The target was a DUF4258 domain-containing protein.

Target sequence: MNQQPDYQVEKTALIKELSLLGIKHTPEKIVRIARQPDGKIVFLEEGNTEAGLQHILENHFDQFTDVGIEPHQIPDAVIAAVTQGRIVGYQGRKKTRLIYEVSFNSKIHYIAVTISNNGYIVGANPRTSP

Starting nanobody, numbered sequentially along its chain: EVQLVESGGGVVQPGRSLRLSCAASGFPILLWSMHWVRQAPGKGLEWIGNIRVLRDTNYNPSLKSLVTISRDDSTNTLYLQMNSLRAEDTAIYYCARSNSSRSPGNISALDSWGKGTLVTVSS

A model of the two together, with the target as the first chain:
Amino acid sequence: MNQQPDYQVEKTALIKELSLLGIKHTPEKIVRIARQPDGKIVFLEEGNTEAGLQHILENHFDQFTDVGIEPHQIPDAVIAAVTQGRIVGYQGRKKTRLIYEVSFNSKIHYIAVTISNNGYIVGANPRTSP
Amino acid sequence: EVQLVESGGGVVQPGRSLRLSCAASGFPILLWSMHWVRQAPGKGLEWIGNIRVLRDTNYNPSLKSLVTISRDDSTNTLYLQMNSLRAEDTAIYYCARSNSSRSPGNISALDSWGKGTLVTVSS
């Protein structure tokens, strides 16, 4: 699939908006960025062992592959969950990781995602049920 | 547009080392299984090895002691280090990517290929 020109323009605009809002981010490390229906900007950075894409891959890439989401698809699946998915539950005692029901790769997926107050995607894991 | 461009080929003497590069554009290599494949004159494709998203590597057992695959995510570049080159290492060397994180030796699962770079090992 070729990249859509509209996404590259939108990505650039959203990154500029993060800067204008004073939201801490590393622009060259942003893998995906999007706006949720309520207007909040969410973004996934390459991250490190504790947060972001590297953290997700190190802890969960096999689990994603097991449910039909290859590593290269994980950023798109996570963004789809938090922008198009329906919240169906919570994971963890603090209720900070929301479980999203979303259609991806022509299959219903349940993806639990932790998003910080500023929109940084901290972590994600797939689930087989709500 | 997905592009893979190999470089670093040329004529080298037996026993020498050579590092090939593959510059990737249109996708981030850190999210993909990246592969090296070669084709000697008159021969079929031979899988050399891969590097996966967590930088773990798998190699063709017949080549394992001679090659090392690495990548630089900041420059989006894949590397093949070849040591102790022999005449039988003369080949066109290709980089490629895979949609699948599994079955690393399956060349038919590679979906995008470079044009290749020629390595000639000759005295």

All structures and binding outcomes below were predicted by computer, not measured.

## Trp32→Thr

The binder's Trp32, in CDR1, rested against target His72. Swapping it for threonine was predicted to weaken binding, and the starting design remained the template. The variant could not be placed reliably on the target, perhaps because threonine was too small to cover the histidine ring.

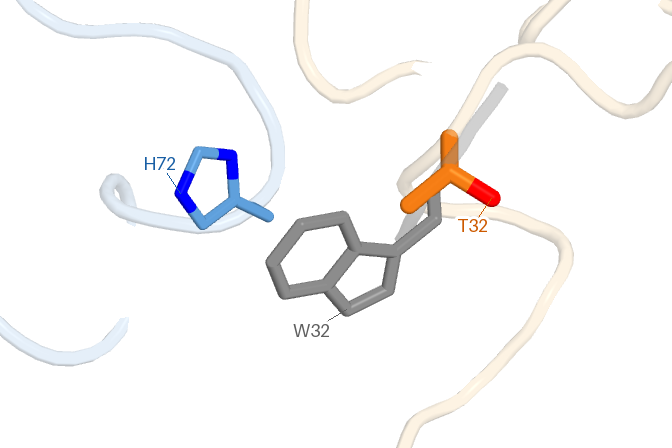
Trp32→Thr beside target His72, with the old side chain gray, the new one orange and the target blue. In every panel, a dashed line is a polar contact in that particular model; only those that persist from model to model count as bonds in the text.

## Ser100→Ile

In CDR3, Ser100 only grazed target Glu70. The isoleucine variant scored above the template and replaced it. Isoleucine made no closer contact, but binder Arg102 gained a salt bridge to target Asp62, so the branched side chain may have acted indirectly by shaping the loop.

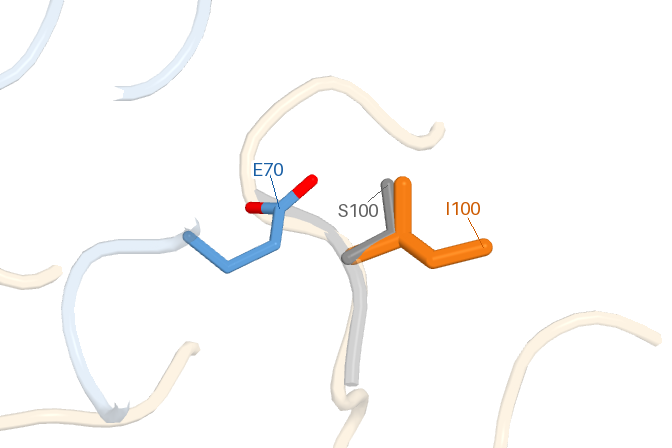
Ser100→Ile near target Glu70.

## Trp32→Tyr

Tyrosine took the place of the tryptophan lying against target His72. Predicted binding was essentially unchanged, and the swap was not kept. Tyr32 preserved the contact, while binder Leu30 gained packing against target Glu46 and Leu53. Another aromatic ring apparently sufficed in this template.

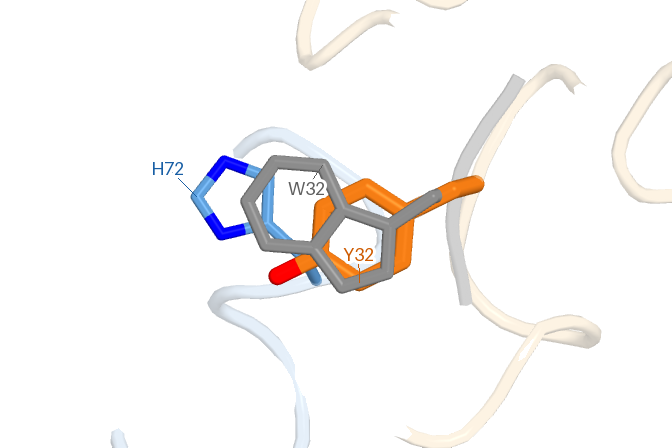
Trp32→Tyr beside target His72.

## Trp32→Leu

The same tryptophan, still against target His72, was swapped for leucine. This variant scored far below the template and had no dependable binding geometry. Together with the threonine and tyrosine results, this suggested that the histidine favored a flat aromatic partner over a merely hydrophobic one.

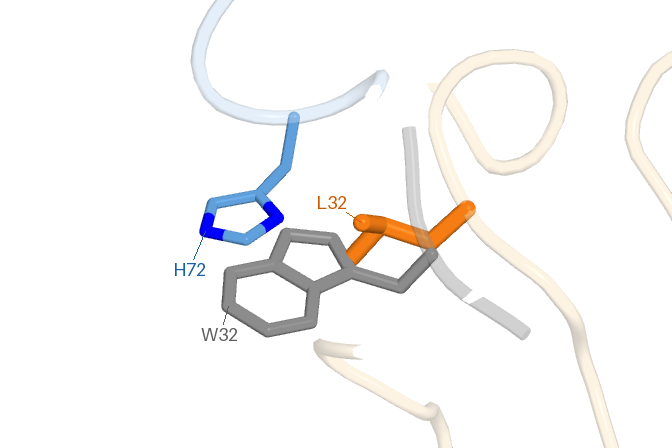
Trp32→Leu beside target His72.

## Asn99→Asp

Asn99 of CDR3 hydrogen-bonded through its backbone to target His72. Aspartate, though similar in shape, was predicted to weaken binding greatly. No convincing complex emerged, possibly because the new negative charge lay near target Glu70.

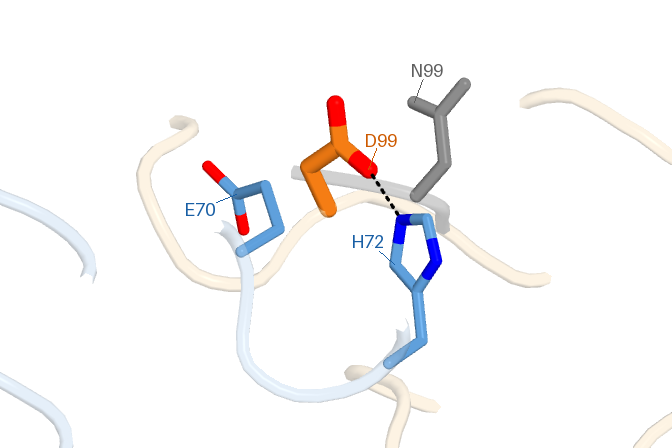
Asn99→Asp with target Glu70 and His72.

## Asn99→Gly

Glycine removed the side chain from Asn99, whose backbone bonded to target His72. The variant scored below the template, and its placement was uncertain. Since glycine could in principle make the same bond, the asparagine side chain may have helped hold the loop in shape.

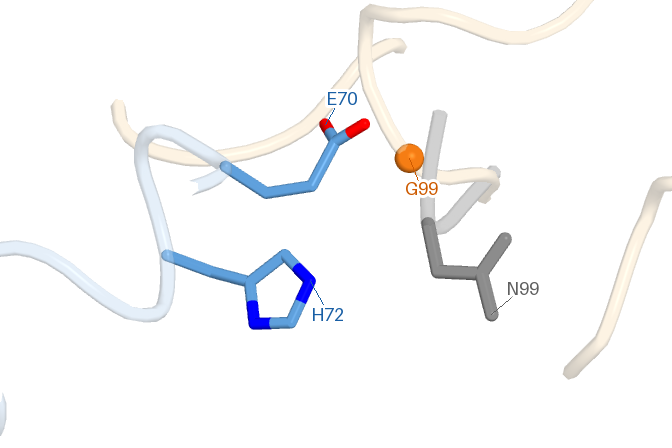
Asn99→Gly with target Glu70 and His72.

## Ser101→Trp

Ser101 in CDR3 hydrogen-bonded to target Glu70 through both backbone and side chain, and touched target Pro71. With tryptophan there, the design scored far below the template. It found no well-defined fit, probably because the indole lacked the hydroxyl and was too bulky for the space.

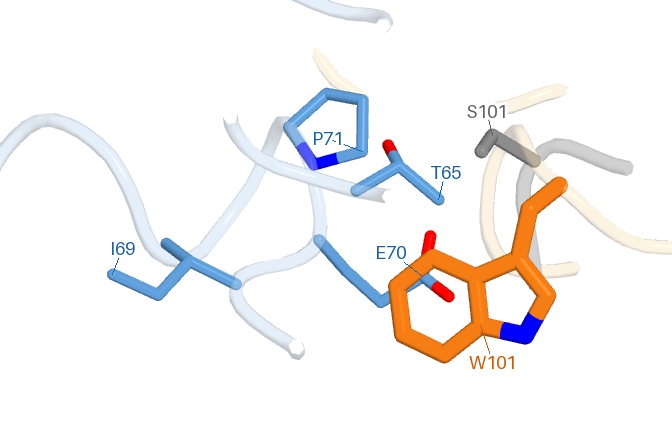
Ser101→Trp laid onto the template's pose, with target Thr65, Ile69, Glu70 and Pro71.

## Leu31→His

Leu31 of CDR1 nestled against target Leu53 and His72. A swap to histidine was predicted to weaken binding sharply. The variant's contacts could not be trusted, but a polar ring plausibly made a poor partner for the target's leucine.

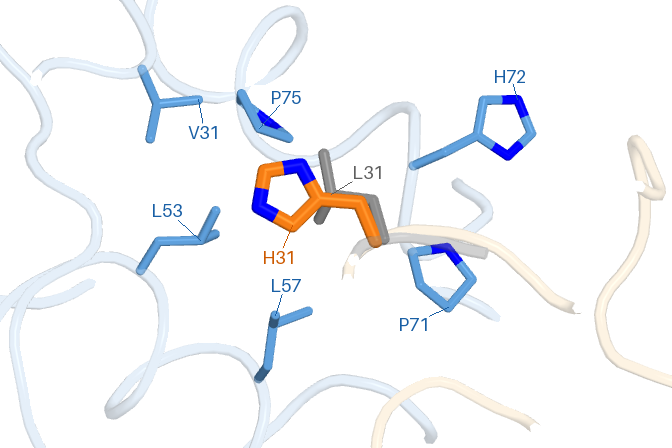
Leu31→His among target Val31, Leu53, Leu57, Pro71, His72 and Pro75.

## Leu54→Lys

In CDR2, Leu54 lay across the target's helical residues Leu57, Glu58 and Phe61. The lysine variant scored below the template and yielded no reliable complex. Any attraction to the glutamate seemingly failed to repay the loss of leucine's hydrophobic packing.

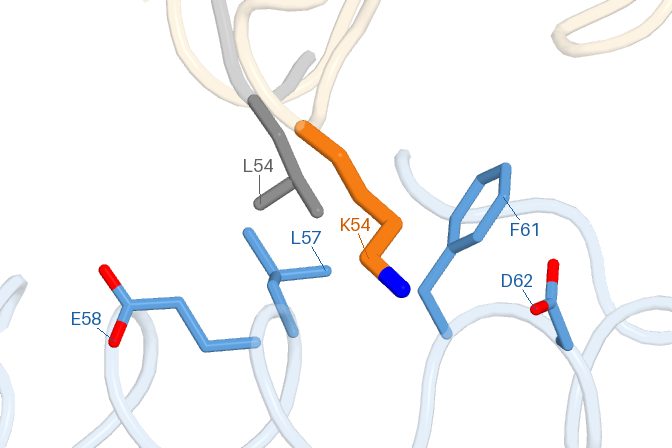
Leu54→Lys with target Leu57, Glu58, Phe61 and Asp62.

## Asp56→Lys

Asp56, also in CDR2, had no lasting contact with the target. Lysine here was predicted to strengthen binding greatly, and it joined Ile100 in the template. Lys56 leaned on target Phe61 without forming a salt bridge. Its long hydrocarbon stem probably suited the ring, and the charge reversal may also have eased repulsion from this acidic face of the target.

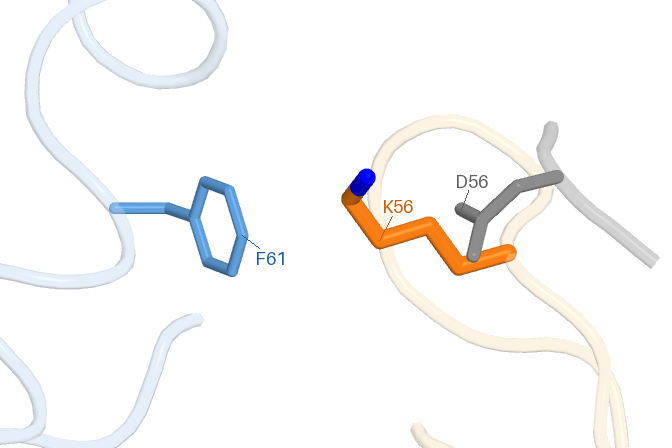
Asp56→Lys beside target Phe61.

## Arg102→Ser

Arg102 of CDR3 formed salt bridges with target Asp62 and Asp66 and lay along target Thr65. Shortened to serine, it gave a variant that scored far below the template. Ser102 held no persistent contact, and the binder shifted. Its Leu30 met target Glu46 and Gln54, and its Arg52 paired with target Glu58. However, binder Leu31 lost a backbone hydrogen bond to target His72, and binder Val53 left target Phe61 and Pro71. The arginine thus appeared to anchor the whole orientation.

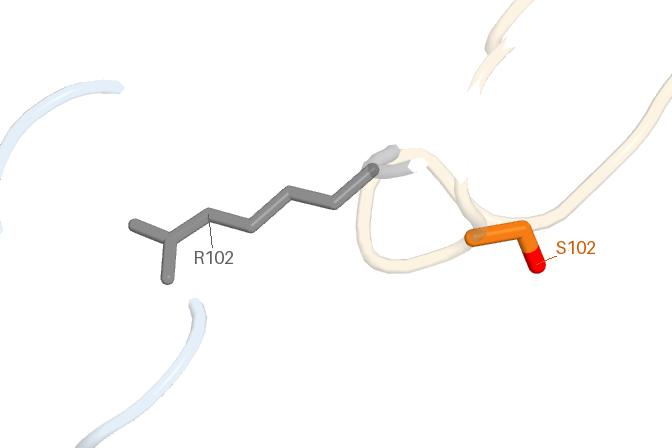
Arg102→Ser, with the old binder laid onto the new pose and no target residue close enough to draw.

## Trp32→Tyr with Lys56 present

Tyrosine again replaced the tryptophan against target His72, now in the template carrying Lys56. This time the variant scored below the template. Tyr32 both touched and hydrogen-bonded to the histidine, and binder Arg102 gained a bond to the backbone of target Asp62, but binder Leu31 parted from target Leu53. The lost packing may have outweighed the added hydrogen bonds.

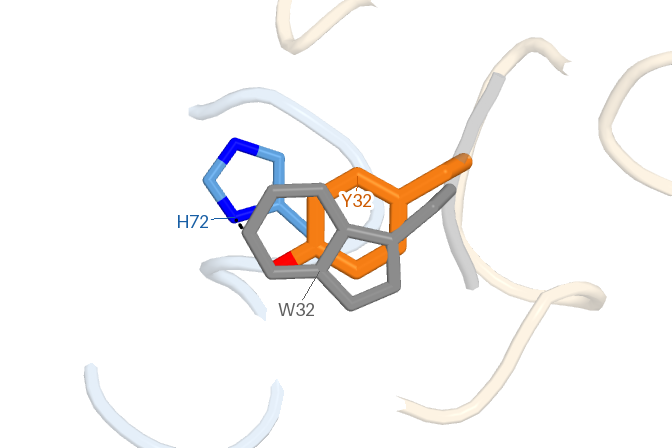
Trp32→Tyr next to target His72.

## Ser101→Ile

Isoleucine replaced the serine that bonded to target Glu70 and touched target Pro71. The swap was predicted to weaken binding substantially. Ile101 kept the backbone bond and packed against target Phe61 and Pro71, but the side-chain bond was gone. Binder Arg52 met target Phe61 as binder Lys56 left it, binder Ile100 settled on target Glu70, and binder Val53 lost target Leu57. The rearranged packing seemed a poor substitute for a small hydroxyl.

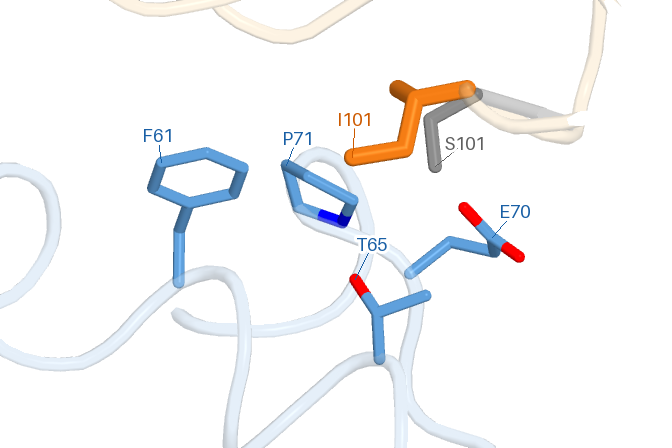
Ser101→Ile with target Phe61, Thr65, Glu70 and Pro71.

## Val53→Tyr

Val53 of CDR2 sat among target Leu57, Phe61 and Pro71. The tyrosine variant scored far below the template. No credible arrangement was found, most likely because a hydrophobic hollow that suited valine could not hold a large phenol ring.

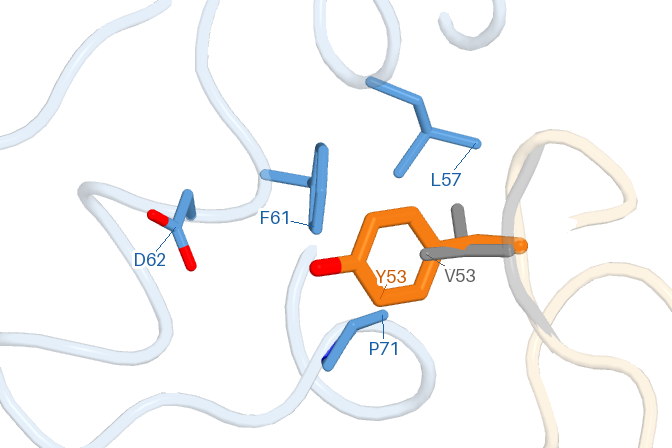
Val53→Tyr laid onto the template's pose, with target Leu57, Phe61, Asp62 and Pro71.

## Leu54→Arg

Binder Leu54, still covering target Leu57, Glu58 and Phe61, was swapped for arginine. Binding was predicted to weaken greatly. Arg54 formed a salt bridge with target Glu58 and still touched Phe61, but lost target Leu57. As with lysine, complementary charge appeared to matter less here than hydrophobic fit.

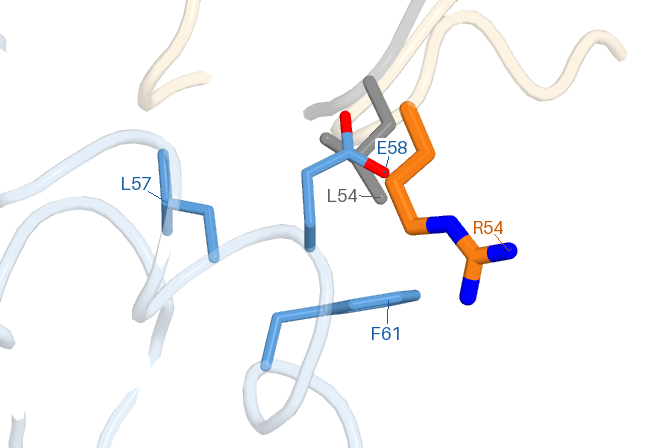
Leu54→Arg with target Leu57, Glu58 and Phe61.

## Leu30→Lys

Leu30 in CDR1 only brushed target Leu57. The lysine variant scored above the template and became the new one. Lys30 formed a salt bridge with target Glu46, and binder Arg102 added a hydrogen bond to the backbone of target Asp62, although binder Leu31 lost contact with target Leu57 and Pro75. The gain probably came from giving an underused position a charged partner.

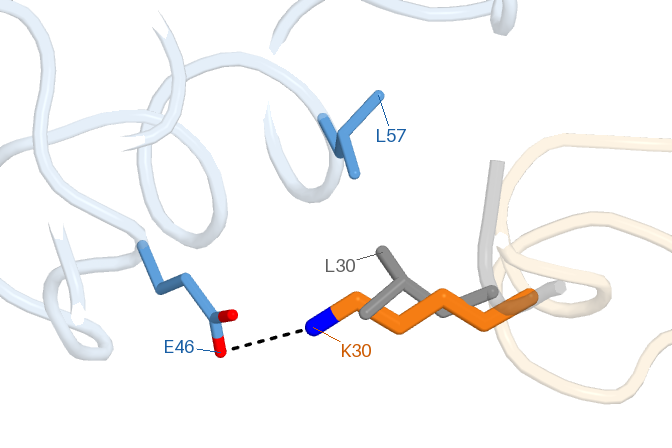
Leu30→Lys with target Glu46 and Leu57.

## Ile100→Asn

Binder Ile100, in only glancing contact with target Glu70, was swapped for asparagine. The change was predicted to weaken binding and was not kept. Asn100 was equally peripheral, but binder Arg102 lost both its salt bridge and its hydrogen bond to target Asp62. This again suggested that isoleucine helped position the arginine.

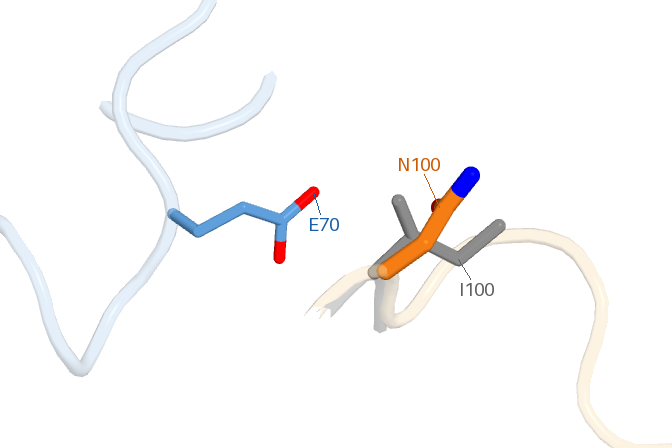
Ile100→Asn near target Glu70.

## The resulting design and the target's preferences

The best design carried Leu30→Lys + Asp56→Lys + Ser100→Ile. It scored far above the starting nanobody, and its interface was predicted with confidence.

Final sequence: EVQLVESGGGVVQPGRSLRLSCAASGFPIKLWSMHWVRQAPGKGLEWIGNIRVLRKTNYNPSLKSLVTISRDDSTNTLYLQMNSLRAEDTAIYYCARSNISRSPGNISALDSWGKGTLVTVSS

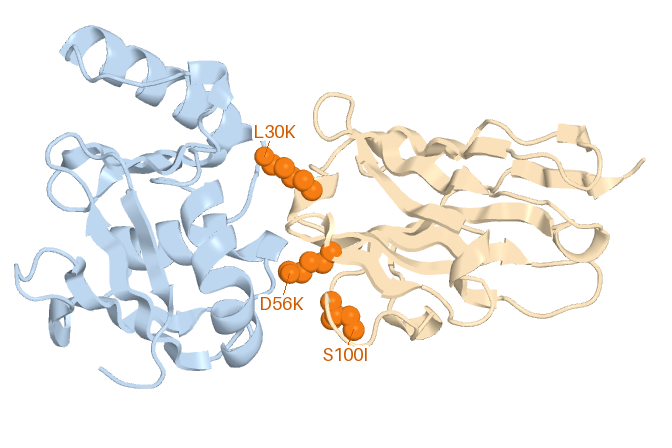
The final complex, with the target pale blue, the binder pale orange and the side chains that differ from the start as orange spheres.

The predictions favored a closely fitted hydrophobic core: binder Leu31 against target Leu53 and His72, a compact Val53 among target Leu57, Phe61 and Pro71, and binder Leu54 across the target helix. Binder position 32 called for an aromatic ring against target His72, preferably tryptophan.

In CDR3, they favored a neutral Asn99 with its backbone bonded to target His72, the small hydroxyl of Ser101 for target Glu70, and the long, positive Arg102 for target Asp62 and Asp66, apparently supported by binder Ile100. Lysines suited two previously underused binder positions, 30 beside target Glu46 and 56 beside target Phe61.

The predictions disfavored polar or charged replacements for the binder's core leucines, even where a salt bridge formed, as well as bulk at its positions 53 and 101, aspartate or glycine at 99, and loss of the arginine at 102.